# Substitutions in a nanobody modelled against riboflavin kinase

The target was riboflavin kinase from Candidatus Uhrbacteria, possibly a single domain of it.

Target sequence: MKFSGMVIEGDKRGTALGFPTANLDTNIDLDPGVYAVWVHHLGERLEGVLCFGVKDAAGDMKCEVHLLDYVGNLYGCKLSIEVVGGRLSEIQELPDQDALRRKIEQDILKARLVLTS

Starting nanobody, numbered sequentially like the target: QVQLVESGGSLVQPGGSLRLSCAASGRTSGPNVMGWFRQAPGKEREFVAAIALVEDRANYADSAKGRFTLSRDNTKNTVYLQMNSLKPDDTAVYYCAALWDELSQNPPALYVYWGQGTQVTVSS

Here is the predicted structure of the unmutated complex.
């Protein structure tokens, strides 16, 4: 599955946990969950983790991508996303920040293996 | 029951070399991907290298490129990490991981397993 989106401002929760995310302004037909992705930006192919389907306060599903090994500001950029393989994990609302951080770390580890396949 | 067994971790001086091994067993088919991660004290587990076993294609973290080499034994579900030019920053517990990708199943499934880890210490 491939899609594109403009990076827009989000609620910054991933950044507060140490996992900066790019929020994409796009609609996709994908089951809610966490996915391994290739992210194409400025002619480079970067590894990423897509989190789709966490709802905001208005009830809209968010499309969030965390780039692995990337440092920089992506606001206003258009990213092209390629989903690789199946769902790594389900969306979970975890009140404990340490538990949420550990889940995100496990999803990142799984994505590294999937993106090697 | 899946089992991943690491070996080869040791204490070495900076600039030295080590070879880690990981053997996978417990399923009738071999894994799709095997790889190495590491965790230094007080840090999060990070990716080192992985190899897609059918495609024989390796991928390396930037910190490993040029110094570490993955290889495999074609007669066994075993991979090796040759680590050269070791630095104190390479000190960590090294974990083997294996992925079985059964995306053709309904529901689709990814199976990831971890070894117990092997300690590598690089100290002057």
């Amino acid at each position: 599955m491939k899609f594109s989106g403009m990076v827009i401002e989000g609620d910054k929760r991933g950044t507060a946990l140490g996992f900066p995310t790019a929020n994409l302004d796009t609609n996709i037909d994908l089951d809610p969950g966490v996915y391994a992705v290739w992210v194409h930006h400025l002619g480079e192919r970067l590894e990423g983790v897509l989190c789709f389907g966490v709802k905001d306060a208005a009830g809209d599903m968010k499309c969030e991508v965390h780039l692995l090994d990337y440092v920089g500001n992506l606001y206003g950029c258009k990213l092209s996303i390629e989903v690789v393989g199946g769902r790594l994990s389900e969306i979970q609302e975890l009140p404990d920040q340490d538990a949420l951080r550990r889940k995100i770390e496990q999803d990142i580890l799984k994505a590294r293996l999937v993106l090697t396949s | 029951q899946v089992q991943l067994v690491e070996s080869g971790g040791s204490l070495v001086q900076p600039g030295g070399s080590l070879r880690l091994s990981c053997a996978a067993s417990g399923r009738t088919s071999g894994p799709n991907v095997m790889g190495w991660f590491r965790q230094a004290p007080g840090k999060e587990r990070e990716f080192v290298a992985a190899i897609a076993l059918v495609e024989d294609r390796a991928n390396y973290a930037d910190s490993a490129k040029g110094r570490f080499t993955l290889s495999r034994d074609n007669t066994k579900n075993t991979v090796y990490l040759q680590m050269n030019s070791l630095k104190p920053d390479d000190t960590a517990v090294y974990y083997c991981a294996a992925l079985w990708d059964e995306l053709s199943q309904n529901p689709p499934a990814l199976y990831v397993y971890w070894g117990q880890g092997t300690q590598v210490t690089v100290s002057s």

All structures and binding outcomes described here were computed rather than measured.

## 1. Positions 33, 52, 106 and 112

With p.Val33Ile, p.Ala52Phe, p.Asn106Gly and p.Val112Ile, the modelled interface deteriorated sharply relative to the template (the best design so far, here the starting nanobody). Binder Val33 (CDR1) and Ala52 (CDR2) had rested against the target's terminal Thr116 and Ser117; in CDR3, Val112 had met target Leu113, while Asn106 had no stable partner. The variant could not be placed reliably, perhaps because larger side chains crowded the target's C terminus.

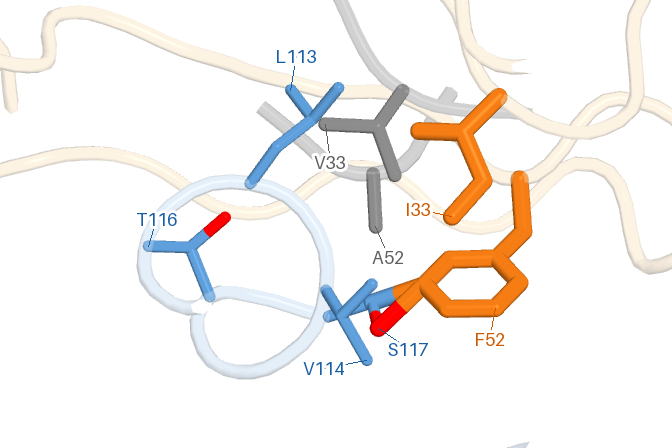
Binder substitutions p.Val33Ile and p.Ala52Phe near target Thr116 and Ser117, with old side chains gray, new ones orange and target residues blue. Dashes in these pictures mark polar contacts in a single prediction; the text counts only contacts that most of the models share.

## 2. Position 50

On its own, p.Ala50Ser was predicted to diminish binding. The methyl group of Ala50, in CDR2, had lain against target Thr116, and with serine the binding mode became uncertain. A hydroxyl may have been hard to accommodate at this close contact without a hydrogen-bonding partner.

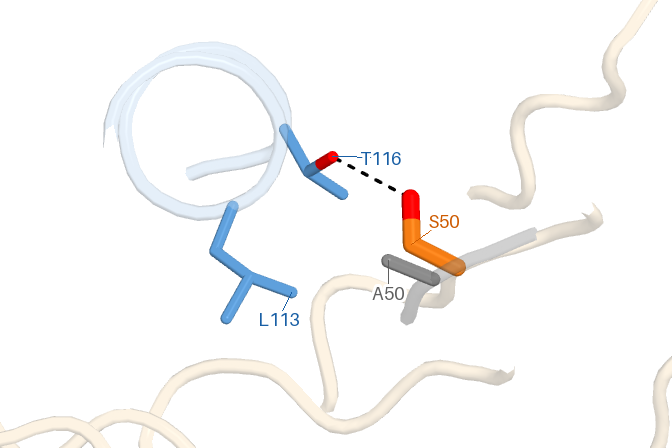
Binder p.Ala50Ser with target Leu113 and Thr116.

## 3. Positions 33 and 103

The variant carrying p.Val33Ile and p.Leu103Val was expected to be a much weaker binder. It enlarged the side chain facing target Thr116 and Ser117 and shortened the CDR3 residue that had reached target Gly85. No dependable orientation emerged, and either substitution could have been responsible.

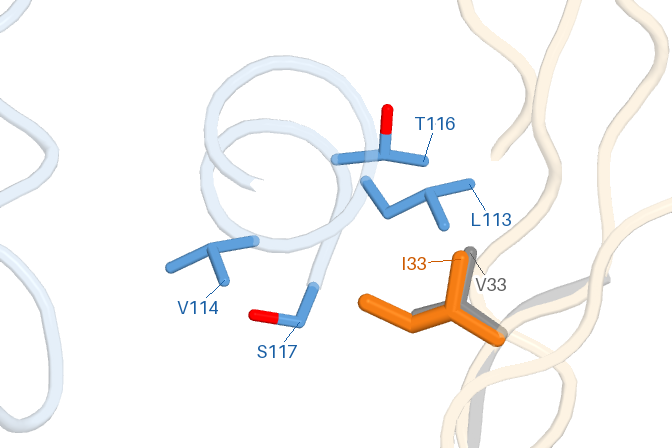
Binder p.Val33Ile, overlaid on the template's pose, with target Leu113, Val114, Thr116 and Ser117.

## 4. Positions 52 and 108

Predicted affinity decreased with p.Ala52Arg and p.Pro108Glu. A long, charged side chain replaced the alanine beside target Thr116 and Ser117, and CDR3 lost a proline that had no consistent contact but may have stiffened the loop. The complex was too uncertain to distinguish crowding from a change in loop shape.

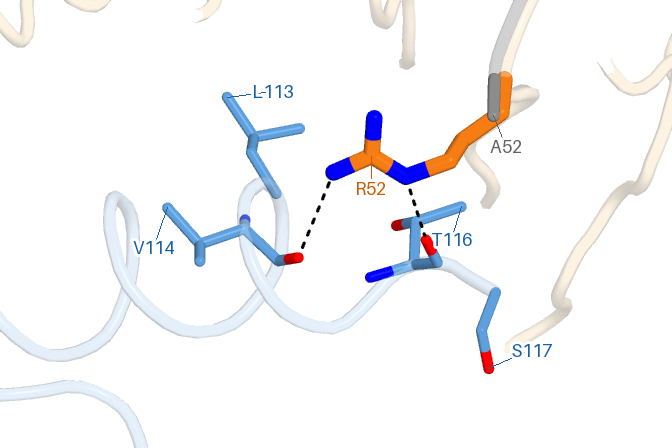
Binder p.Ala52Arg with target Leu113, Val114, Thr116 and Ser117.

## 5. Positions 33, 52, 57 and 59

Combining p.Val33Tyr, p.Ala52Gln, p.Arg57Thr and p.Asn59Tyr had a strongly negative predicted effect. Besides enlarging both small residues at the target's C terminus, the variant replaced two polar CDR2 residues: Arg57, which had hydrogen-bonded to the backbone of target Thr116 and Ser117, and Asn59, which had bonded to target Glu47. Added bulk and lost bonds could both explain the absence of a well-defined complex.

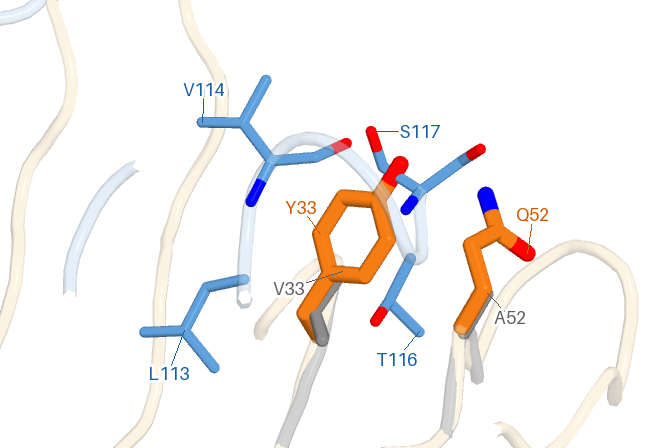
Binder p.Val33Tyr and p.Ala52Gln, superimposed on the template's pose, near target Thr116 and Ser117.

## 6. Positions 33, 52, 103 and 105

The modelled interface deteriorated with p.Val33Ile, p.Ala52Arg, p.Leu103Val and p.Gln105Asp. Binder Gln105, in CDR3, had no regular partner, whereas the other positions had met target Thr116, Ser117 and Gly85. Placement was again unreliable, and the contacts did not explain why the decline was milder than in variant 3, whose substitutions were both present.

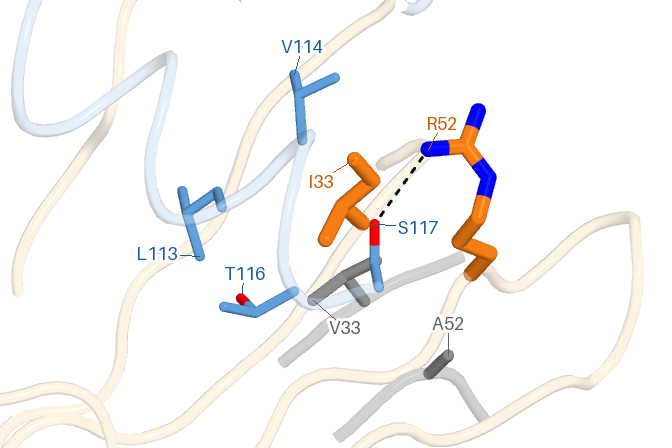
Binder p.Val33Ile and p.Ala52Arg with target Leu113, Val114, Thr116 and Ser117.

## 7. Position 110

The single substitution p.Leu110Met was predicted to diminish binding greatly. Leu110, in CDR3, had only grazed target Gly86, Arg87, Leu88 and Val114, yet with methionine no convincing arrangement was found. The more flexible side chain may have settled poorly there, although such light contacts hardly accounted for so large a loss.

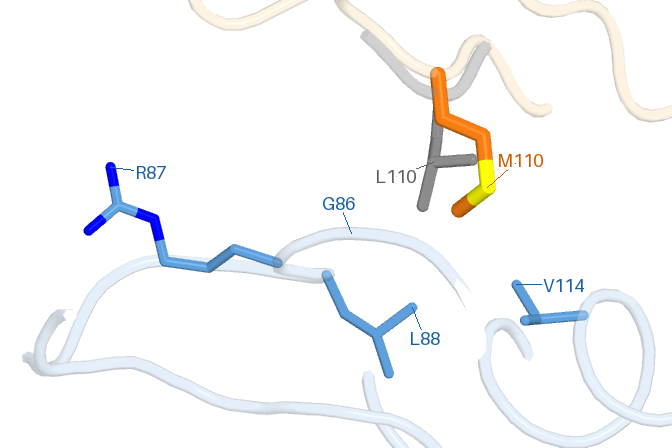
Binder p.Leu110Met, placed on the template's pose, with target Gly86, Arg87, Leu88 and Val114.

## 8. Position 111

Predicted affinity increased with p.Tyr111Asp, and this variant became the template. Neither tyrosine nor aspartate at this CDR3 position touched the target consistently, and binder Leu103 lost its contact with target Gly85. The benefit was presumably indirect, perhaps through loop conformation or attraction to nearby basic target residues.

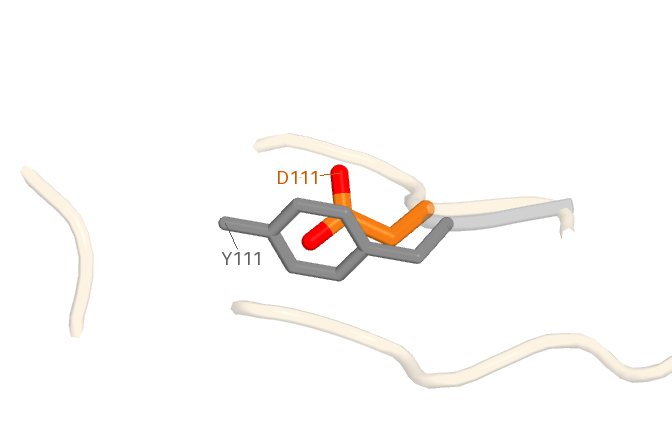
Binder p.Tyr111Asp, with no target residue close enough to be drawn.

## 9. Positions 57 and 110

With p.Arg57Ala and p.Leu110Gly, the nanobody was expected to be a weaker binder. Ala57 merely brushed target Thr116, where arginine had bonded to the backbone of both terminal residues. Gly110 gave up the packing against target Gly86 and Leu88 that leucine made in the new template. Both truncations thus removed interactions, and both were discarded.

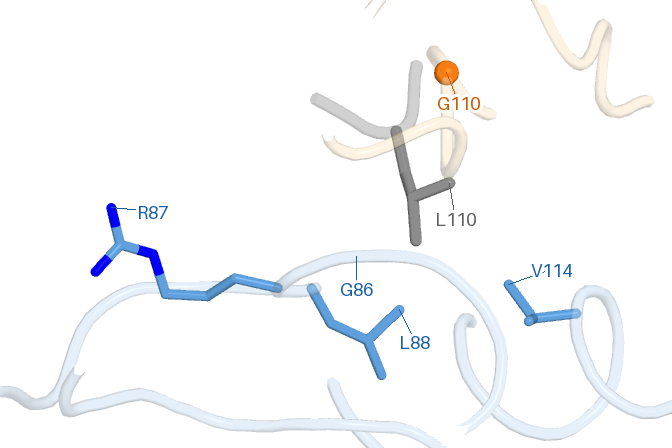
Binder p.Leu110Gly with target Gly86, Arg87, Leu88 and Val114.

## 10. Positions 33, 109, 110 and 112

Together, p.Val33Thr, p.Ala109Asn, p.Leu110Trp and p.Val112Ile improved the modelled interface, and all four entered the template. Where leucine had met target Gly86 and Leu88, binder Trp110 lay against Val84, Gly85 and Val114 and hydrogen-bonded to the Gly86 backbone. Glycines leave the main chain exposed, which plausibly suited a flat ring bearing a hydrogen-bond donor.

Binder Thr33, similar in size to valine, kept target Thr116 but lost Leu113 and Ser117. Binder Ile112 shifted from target Leu113 to Lys110, and Asn109 lightly touched target Arg87, whereas alanine had lacked a steady partner. Tryptophan made the most conspicuous new contacts, but its contribution was not isolated.

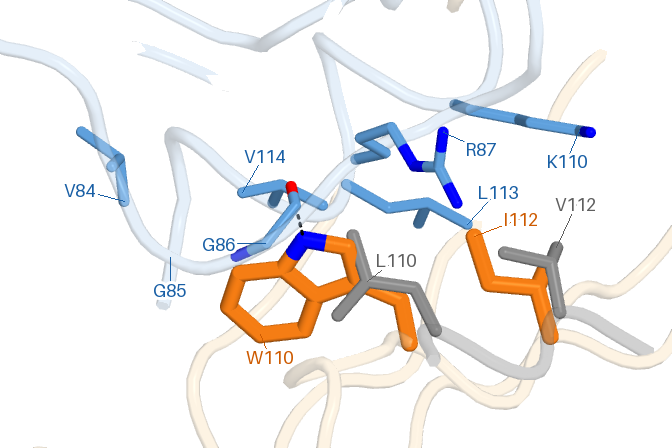
Binder p.Leu110Trp and p.Val112Ile with target Val84, Gly85, Gly86, Lys110, Leu113 and Val114.

## 11. Positions 57 and 107

Predicted affinity decreased steeply with p.Arg57Ser and p.Pro107Ile. Serine was probably too short to reproduce the bonds from binder Arg57 to the backbone of target Thr116 and Ser117, while Pro107, in CDR3, had no lasting contact to lose. The variant adopted no trustworthy pose.

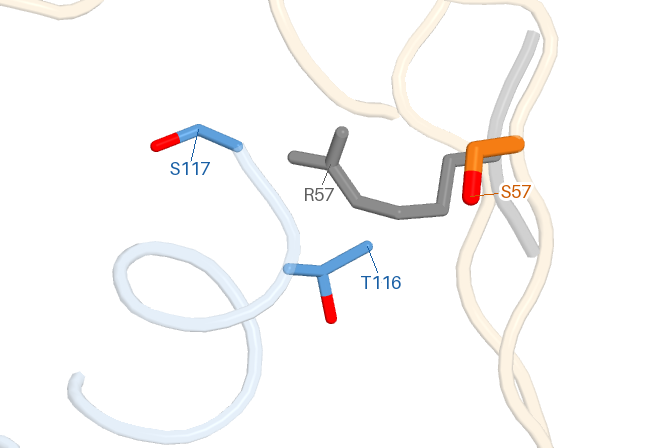
Binder p.Arg57Ser, overlaid on the template's pose, with target Thr116 and Ser117.

## 12. Position 107

The predicted effect of p.Pro107Ile alone was negative. Like proline, isoleucine found no stable partner, but neighbouring contacts shifted: binder Pro108 reached target Gly86, and binder Trp110 exchanged target Val84 for Leu88. The decline was smaller than in variant 11, suggesting that replacing Arg57 had carried its own cost there.

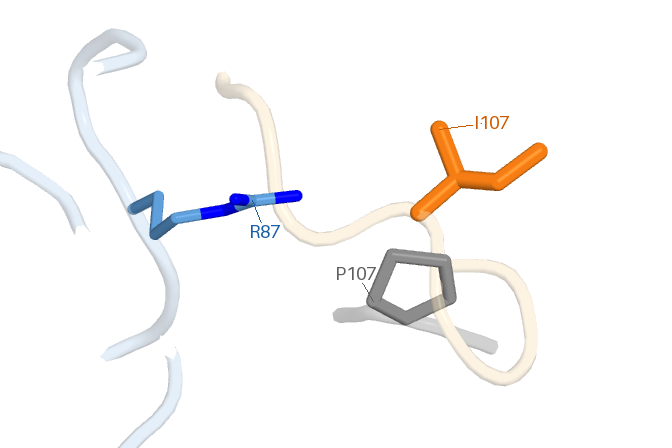
Binder p.Pro107Ile with target Arg87.

## 13. Positions 35, 52, 57 and 99

A much weaker binder was expected from p.Gly35Arg, p.Ala52Tyr, p.Arg57His and p.Leu99Lys. Gly35 (CDR1) had skimmed target Leu113, and Leu99 (CDR3) had packed against Leu113 and Val114, so both substitutions brought charge to a nonpolar helix face. The CDR2 changes added bulk beside target Ser117 and removed the backbone-bonding arginine. Any of these could have left the binding mode unresolved.

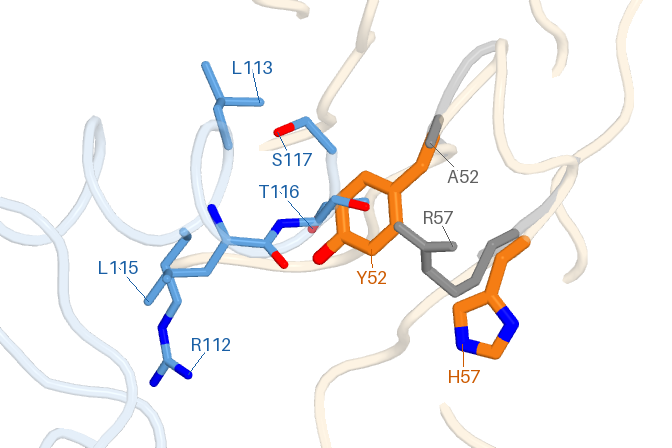
Binder p.Ala52Tyr and p.Arg57His, superimposed on the template's pose, near target Thr116 and Ser117.

## 14. Positions 51 and 112

The modelled interface deteriorated severely with p.Ile51Val and p.Ile112Arg. Ile51, in CDR2, had made only glancing contact with target Thr116, whereas Ile112 had rested on target Lys110. Repulsion between arginine and that lysine was a plausible cause, although no reliable complex was available to confirm it.

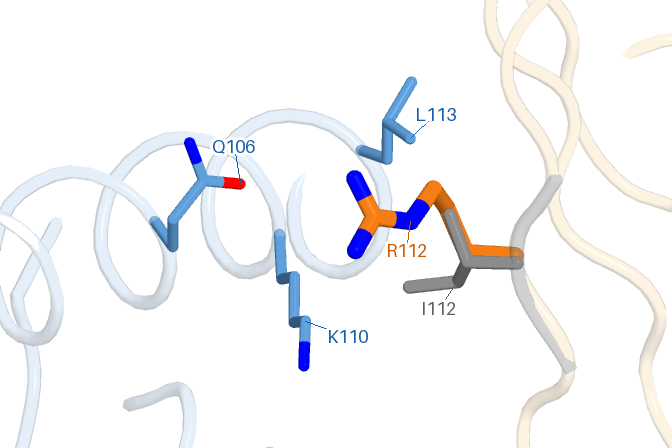
Binder p.Ile112Arg, placed on the template's pose, with target Gln106, Lys110 and Leu113.

## 15. Positions 52 and 101

Pairing p.Ala52Arg with p.Asp101Pro was predicted to diminish binding substantially. Binder Arg52 only skirted target Val114 and Thr116, losing alanine's contact with Ser117, and CDR3 position 101 remained without a steady partner. Binder Asn109 and Trp110 gained hydrogen bonds to target Arg87, and the Trp110 backbone gained one to target Lys110. However, binder Thr33, Glu44 and Arg45 lost their packing on target Thr116, Glu105 and Leu109, respectively, suggesting that the new bonds could not offset a looser hold on the helix.

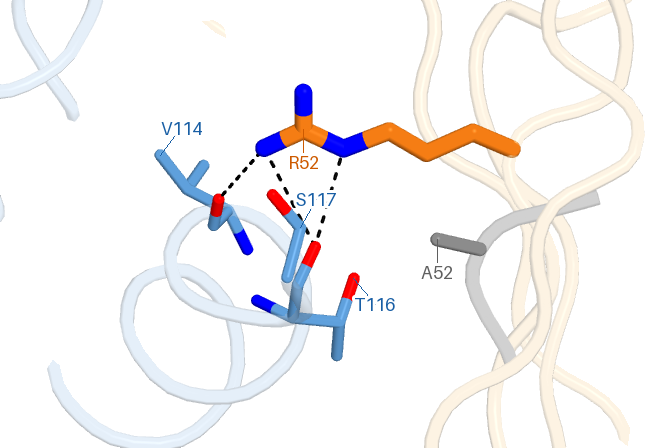
Binder p.Ala52Arg with target Val114, Thr116 and Ser117.

## 16. Positions 59 and 99

The predicted effect of p.Asn59Lys with p.Leu99Tyr was markedly negative. Lysine might in principle have paired with target Glu47, the hydrogen-bonding partner of Asn59, but no credible complex formed. Tyrosine may have been too large and polar for the site that leucine occupied on target Leu113 and Val114.

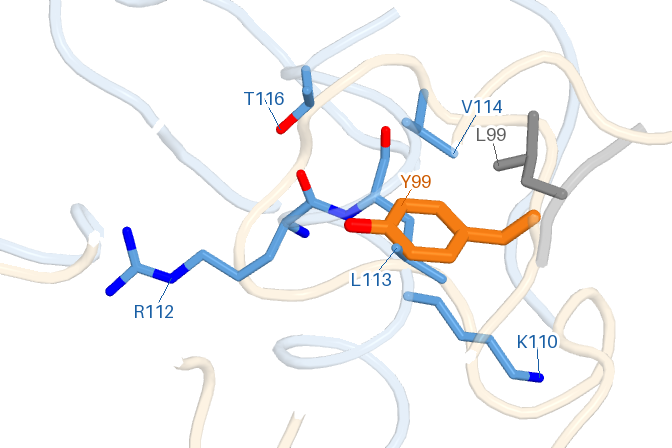
Binder p.Leu99Tyr, overlaid on the template's pose, near target Leu113 and Val114.

## 17. Positions 102 and 107

The combination of p.Glu102Val and p.Pro107Ile was predicted to boost binding, and both were retained. Binder Ile107, unlike proline, packed against target Arg87; Pro108 formed a main-chain hydrogen bond with that residue, and Asn109 both bonded to it and lay against it. These gains apparently outweighed the loss of binder Arg57's bond to target Thr116, Glu44's packing on target Glu105 and Trp110's on target Val84.

Since p.Pro107Ile alone had been unfavorable on the same template, p.Glu102Val made the difference in this background. Neither residue at CDR3 position 102 engaged the target steadily, so it probably acted through the loop's shape or charge.

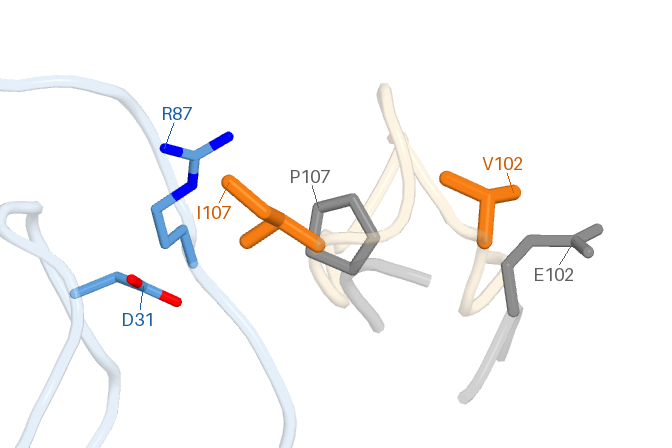
Binder p.Pro107Ile and p.Glu102Val with target Asp31 and Arg87.

## What the predictions favored

Variant 17 was the best design overall, carrying p.Val33Thr, p.Glu102Val, p.Pro107Ile, p.Ala109Asn, p.Leu110Trp, p.Tyr111Asp and p.Val112Ile. It was expected to be a much stronger binder than the starting nanobody, although its modelled interface was only moderately confident.

Final sequence: QVQLVESGGSLVQPGGSLRLSCAASGRTSGPNTMGWFRQAPGKEREFVAAIALVEDRANYADSAKGRFTLSRDNTKNTVYLQMNSLKPDDTAVYYCAALWDVLSQNIPNWDIYWGQGTQVTVSS

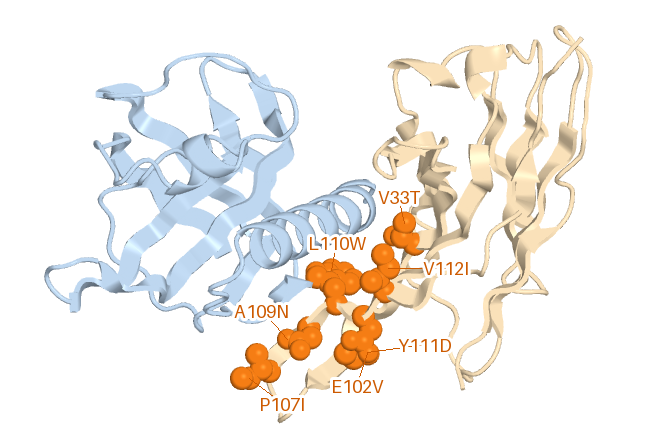
The final complex, with the target pale blue, the binder pale orange and side chains that differ from the start as orange spheres.

The predictions favored largely nonpolar packing along the target's C-terminal helix. Binder framework residues Phe37, Arg45, Phe47 and Trp114 covered target Leu109, Arg112 and Leu113, while the aliphatic Leu99 and Ile112 met target Lys110, Leu113 and Val114. Around target Thr116 and Ser117, small side chains were preferred: threonine or valine at binder position 33 and alanine at 50 and 52. At the target segment from Val84 to Leu88, the favored arrangement placed binder Trp110 across the glycines, with Ile107, Pro108 and Asn109 engaging target Arg87 and with Val102 and Asp111 apparently helping indirectly.

Every variant that enlarged binder position 52, put a basic residue at 99 or 112, or replaced Arg57 fared worse, although these changes always came with others and the arginine's bonds were absent from the final model. The most direct evidence was against serine at binder position 50, methionine at 110, and isoleucine at 107 without the accompanying valine at 102.